The target is thioredoxin-like protein CXXS1, from Magnoliopsida.

Target sequence: MARVVKIDSAESWNFYVSQAKNQNCPIVAHFTALWCIPSVFMNSFFEELAFNYKDALFLIVDVDEVKEVASQLEVKAMPTFLFLKDGNAMDKLVGANPDEIKKRVDGFVQSSRVVHIA

Starting minibinder: SKEPTEKEKGIIKRLLKKLKVLLKFIMGDEFDENNIDPKKVKKAYFEKYKDKLAKGSEEFVKINEVYLNIAAEFVKRGAKGEKLTLDILNQ

Predicted starting complex, target first:
């Protein structure tokens, strides 16, 4: 499985969300655009996050290339990170702060694993 | 600045590649990674994306301008053979 999957269509989005749901796998999705320069910077950091958090699926969506997905999820501000579990958006983070994004990713992925143990 | 780790070197390399693609897209045929002028890059960006920027808040425009300047400097320094670090991202 690629560490970061670039979504190229609404069908591809639906496929990966369904696949992750079936595997009980949390999703972190980065919504990016070329005109949103901070989001371009975040893509390299996002790749590093994906390498470090192999039990989550990391998706990148260019809002101009796949307008339907951004519209459906009401992604209006840039950059945006969505956190999905079981096909549901559980959290949303707007902005390009690497420390805050890492903290949210860590908490989200840990909560997906640890619930069974407690 | 201290020597980047092997992981940081990989991040830097991938970031540099992405920023070159971005600047090439913004500048078009005028892009020359060996002759980066941040003022020209900024002018081209604002002209190319004026409709997107007009819809954005004042804060959004300012943040993009800051990061665009960082991108131009990062590519410019890379082309000169300067050692790049991730410290530039803390501006």
């Amino acid at each position: 499985m690629a560490r970061v999957v670039k979504i190229d269509s609404a069908e591809s989005w639906n496929f990966y969300v369904s696949q992750a749901k079936n595997q009980n796998c949390p999703i972190v999705a980065h919504f990016t655009a070329l005109w949103c320069i901070p989001s371009v910077f975040m893509n390299s950091f996002f790749e590093e996050l994906a390498f470090n958090y192999k039990d989550a699926l990391f998706l990148i969506v260019d809002v101009d290339e796949v307008k339907e997905v951004a519209s459906q999820l009401e992604v209006k501000a840039m950059p945006t990170f969505l956190f999905l579990k079981d096909g549901n958006a559980m959290d949303k983070l707007v902005g390009a702060n690497p420390d805050e994004i890492k903290k949210r990713v860590d908490g989200f992925v840990q909560s997906s694993r640890v619930v069974h143990i407690a | 600045s201290k020597e980047p780790t092997e992981k940081e070197k990989g991040i830097i390399k991938r970031l540099l590649k992405k920023l070159k693609v971005l600047l090439k897209f913004i500048m078009g045929d005028e892009f020359d990674e060996n002759n980066i002028d941040p003022k020209k890059v900024k002018k081209a960006y604002f002209e190319k994306y004026k409709d997107k920027l007009a819809k954005g808040s004042e804060e959004f425009v300012k943040i993009n301008e800051v990061y665009l300047n960082i991108a131009a400097e990062f590519v410019k320094r890379g082309a000169k053979g300067e050692k790049l670090t991730l410290d530039i991202l803390n501006q």

Every structure and binding effect described here is inferred by computation, not observed in an experiment.

We begin with two mutations in the binder's first helix, K to N at position 18 and F to D at position 25. K18 lies against target N43 and S44 and forms a salt bridge with E47, while F25 touches target L34. Predicted affinity rises, and this variant becomes the parent. N18 only grazes the target, D25 still meets L34, and binder R14 now rests against target S44 and E47. The shorter residue at 18 may give R14 room, but neither mutation can be credited alone.

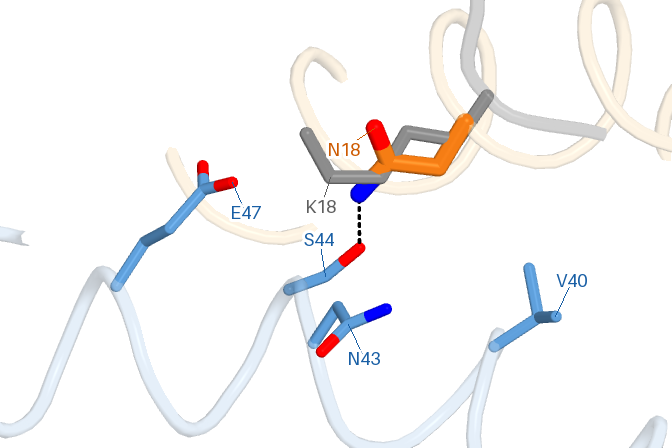
K to N at position 18 near target V40, N43, S44 and E47, with the old side chain gray, the new one orange and target residues blue. The close-ups each come from a single predicted structure, whose polar contacts are dashed; only those that persist from model to model count as bonds in the text.

Next come I to R at position 11, where isoleucine contacts target F45 and E48, and I to L at position 70, in helix 3 against target F41. The pair is predicted to be tolerated, without a gain, so the parent stays. L70 keeps F41. R11 pairs with E48 as binder R14 loses that partner, so one salt bridge may simply replace another.

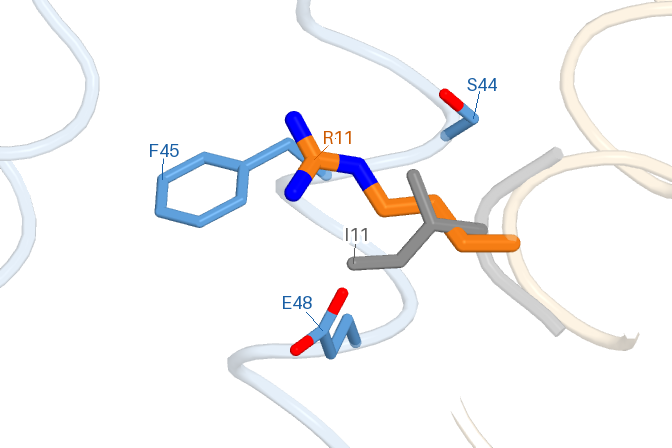
I to R at position 11, with target S44, F45 and E48.

Near the start of helix 1, lysine sits against target E48, and the mutation is K to E at position 7. The modelled interaction gets stronger, and we carry E7 forward. The glutamate forms a salt bridge with target K102, and binder R14 gains a backbone hydrogen bond to target S44. Reversing the charge probably turns the nearby K102 into a useful partner.

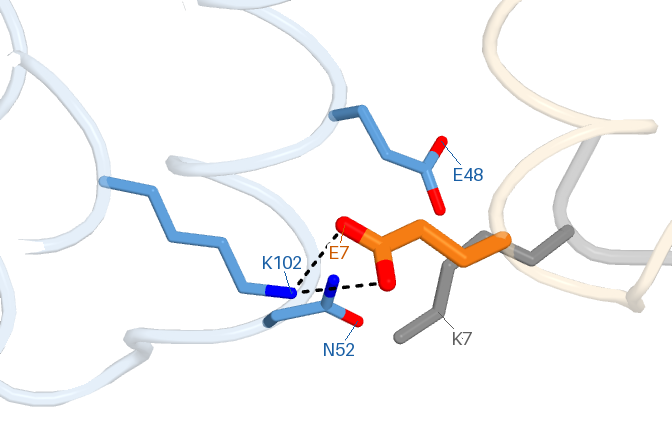
K to E at position 7, with target E48, N52 and K102.

Now take L to A at position 15, Y to L at position 45 and L to I at position 68. L15 contacts target F41 and S44. Y45, in helix 2, touches target W35 and I37 and hydrogen-bonds to the W35 backbone, while L68 just brushes I37. This variant scores far below the parent, and no reliable bound arrangement emerges. Losing leucine's bulk and tyrosine's hydroxyl could loosen separate anchors, though their effects cannot be separated.

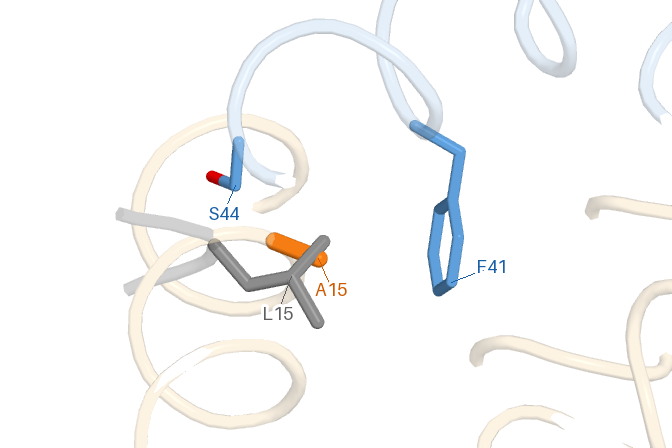
L to A at position 15, with target F41 and S44.

Here is I to R at position 11 alone, on the parent carrying E7, again replacing the isoleucine against target F45 and E48. It is predicted to bind more weakly. R11 bridges to E48 but leaves F45, the E7 link to target K102 breaks, and binder R14 and L15 lose their backbone hydrogen bonds to target S44. The new charge pair apparently fails to repay that disruption.

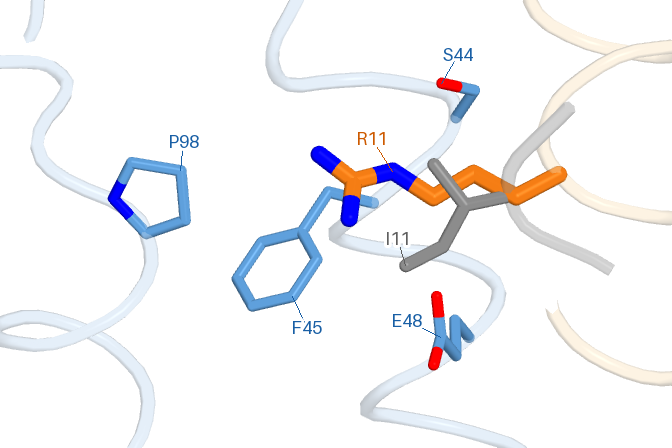
I to R at position 11, with target S44, F45, E48 and P98.

The same isoleucine, still against target F45 and E48, changes again with I to V at position 11, joined by L to F at position 68, at the fringe of target I37. Predicted affinity falls. Both new residues keep their partners, but binder D25, Y45 and N64 lose packing against target L34, W35 and I37, respectively. The bulky phenylalanine might shift the surrounding helices, although valine could also contribute.

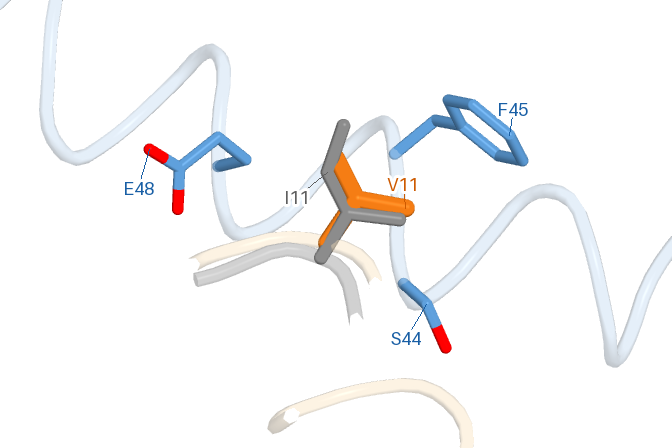
I to V at position 11, with target S44, F45 and E48.

Consider I to G at position 11, L to H at position 22 and Y to R at position 67. On the target, I11 meets F45 and E48, L22 meets L34, I37 and V40, and Y67 covers I37, P38 and F41. The modelled interaction gets much weaker. G11 makes no lasting contact, H22 gives up I37 despite hydrogen-bonding to the L34 backbone, and the E7 salt bridge disappears. R67 reaches the same residues as tyrosine, but probably suits their nonpolar surface poorly.

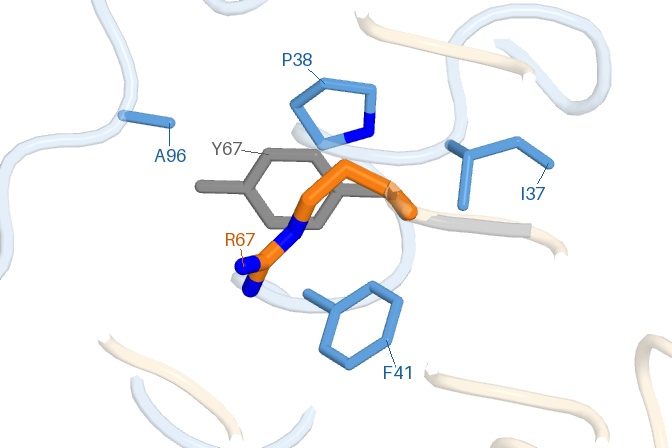
Y to R at position 67, with target I37, P38, F41 and A96.

With L to F at position 15, we replace the leucine that touches target F41 and makes a backbone hydrogen bond to S44. The mutation is predicted to be damaging. F15 still touches both, but the hydrogen bond goes, as do the contacts of binder E7 with target K102 and binder I11 with target F45. The larger ring likely nudges helix 1 out of place.

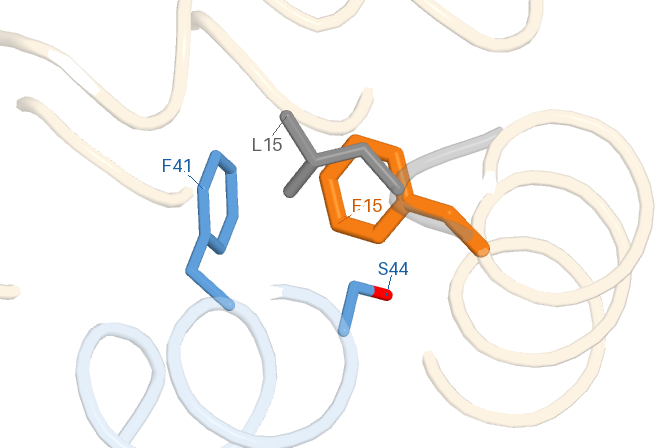
L to F at position 15, with target F41 and S44.

Another variant combines E to Y at position 7, R to K at position 14 and N to M at position 64. E7 pairs with target K102. R14 lies along target S44 and E47 and pairs with E48, while N64, in helix 3, hydrogen-bonds to the backbone of target I37. Predicted affinity falls sharply, and the binder's placement becomes uncertain. Removing several polar links together is a plausible cause, with no single mutation identifiable as responsible.

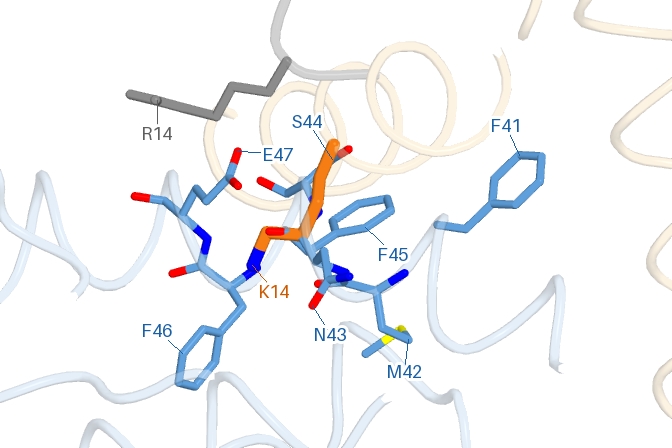
R to K at position 14, laid onto the parent's pose, with target F41 through E47.

In a binder loop, S to D at position 57 replaces a serine with no consistent target contact. Predicted affinity is essentially unchanged, and the parent is retained. Aspartate also stays clear of the target, presumably too distant for its charge to matter.

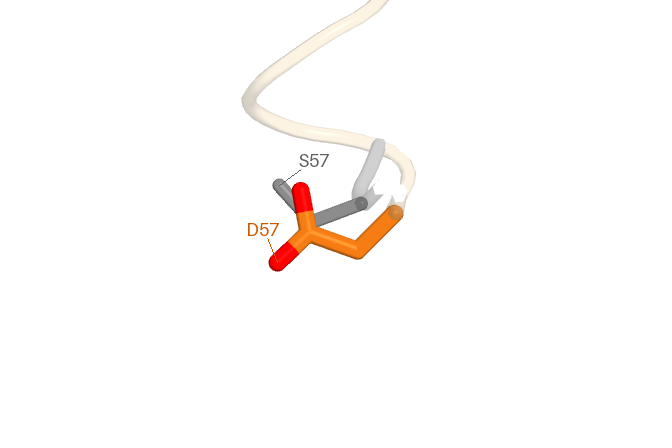
S to D at position 57, with no target residue close enough to draw.

We return to helix 1 for E to Q at position 7 and I to R at position 11. The glutamate pairs with target K102, and the isoleucine touches target F45 and E48. This variant scores below the parent. Neutral Q7 lacks the salt bridge, and R11 takes E48 while binder R14 switches to target E47. R11 keeps F45 this time, so that contact alone does not appear sufficient.

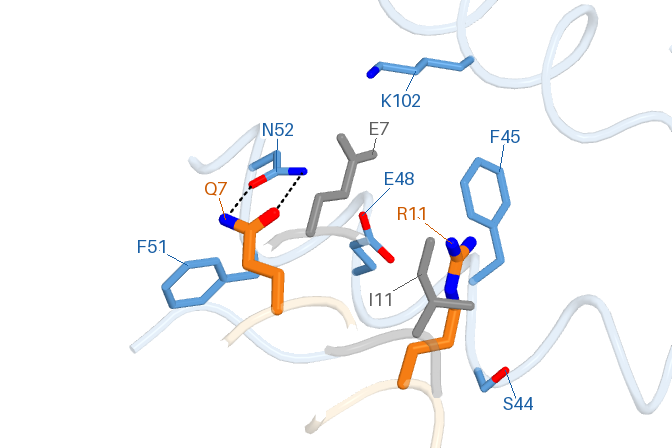
I to R at position 11 and E to Q at position 7, with target S44, F45, E48, F51, N52 and K102.

The next mutations are R to H at position 14, along target S44, E47 and E48, and Y to F at position 49, in helix 2 against target W35. Together they are predicted to be tolerated, scoring level with the parent, which we keep. H14 hydrogen-bonds to E47, binder K17 gains a salt bridge there, and F49 touches target L34 as well as W35. These additions may offset the lost bridge to E48.

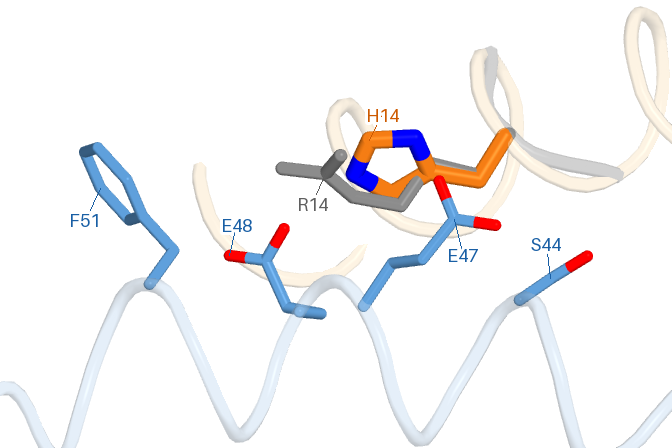
R to H at position 14, with target S44, E47, E48 and F51.

Now we have G to R at position 10, N to H at position 18 and A to V at position 71. G10 hardly reaches target E48, N18 hydrogen-bonds to target S44 and E47 in this parent, and A71, in helix 3, touches target F41. The variant is predicted to bind more tightly and becomes the parent. R10 pairs with E48 and lies against target F51. H18 rests on target N43, S44 and E47, keeping the E47 hydrogen bond, and V71 puts more nonpolar surface beside F41. Together these seem to outweigh the loss of the bridge between binder E7 and target K102.

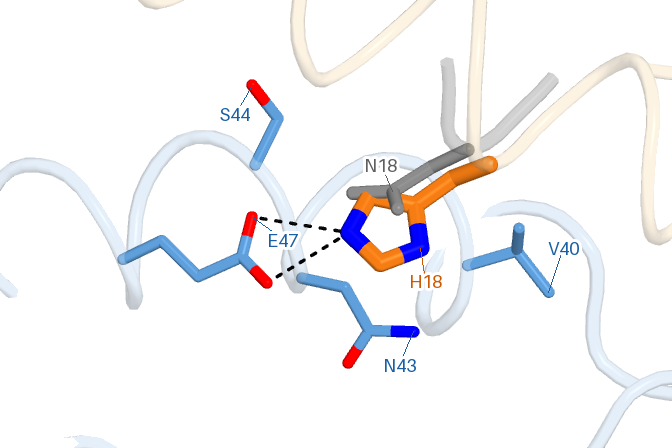
N to H at position 18, with target V40, N43, S44 and E47.

That histidine, against target N43, S44 and E47, is itself replaced by H to Q at position 18. The modelled interaction gets weaker. Glutamine hydrogen-bonds to the S44 backbone but loses E47, suggesting that histidine's combination of ring packing and hydrogen bonding fits this site better.

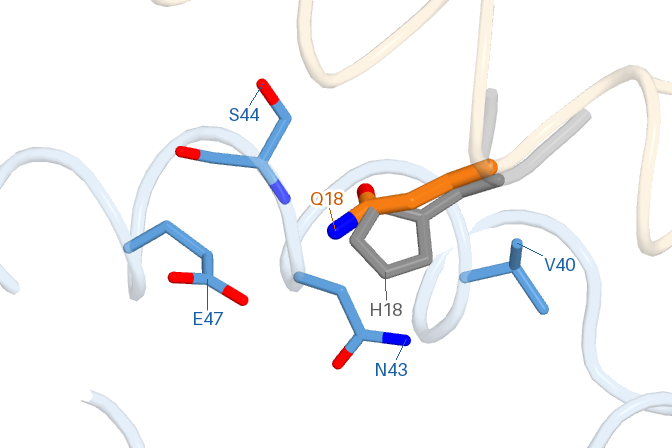
H to Q at position 18, with target V40, N43, S44 and E47.

Then come L to N at position 15, K to L at position 52 and V to F at position 71. L15 and V71 both touch target F41, with L15 also meeting S44. K52, in helix 2, lies on target W35 and pairs with D64. The combination is predicted to be severely damaging, leaving no dependable model of the complex. A polar group beside F41, a lost salt bridge and crowding could each contribute.

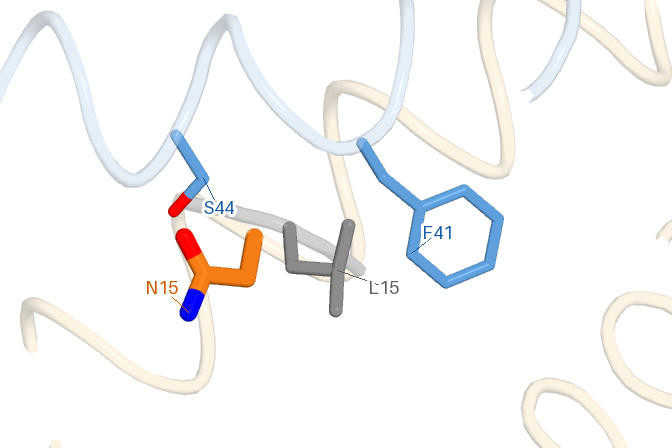
L to N at position 15, laid onto the parent's pose, with target F41 and S44.

In helix 3, V to I at position 66 changes a residue that makes no persistent target contact. The variant scores about the same as the parent, which stands. Isoleucine also lies outside the interface, so its extra carbon probably has little effect.

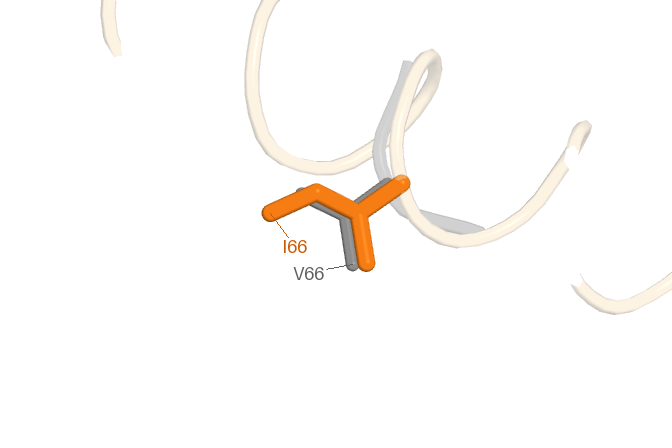
V to I at position 66, with no target residue close enough to draw.

The best design overall carries E7, R10, H18, D25 and V71. It is predicted to bind far more tightly than the starting binder, with a confidently modelled interface.

Final minibinder: SKEPTEEEKRIIKRLLKHLKVLLKDIMGDEFDENNIDPKKVKKAYFEKYKDKLAKGSEEFVKINEVYLNIVAEFVKRGAKGEKLTLDILNQ

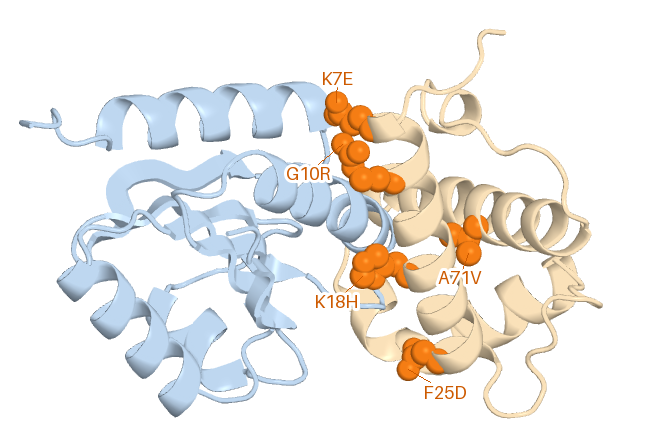
The final complex, with the target pale blue, the binder pale orange and side chains that differ from the start as orange spheres.

So what does this target want? The predictions favor nonpolar cover for target I37, V40 and F41, supplied by binder L15, L19, L22, Y67, I70 and V71. Target W35 is met by the aromatic rings of binder Y45, Y49 and F60, while Y45 and N64 hydrogen-bond to the target backbone and K52 pairs with target D64. Support for these roles comes largely from modelled contacts and combined mutations.

Along helix 1, the predictions favor isoleucine at 11 against target F45, leucine at 15, histidine at 18 toward target E47, and arginine at 10 and 14 toward target E48, though histidine at 14 is tolerated alongside F49. Glutamate at 7 helps when introduced, but its bridge to target K102 is absent from the final model.

The things to avoid are arginine at 11, which never brings a predicted gain, phenylalanine at 15, glutamine in place of H18, and removing several anchors at once. The mutations tried outside the interface, at 57 and 66, offer no predicted benefit.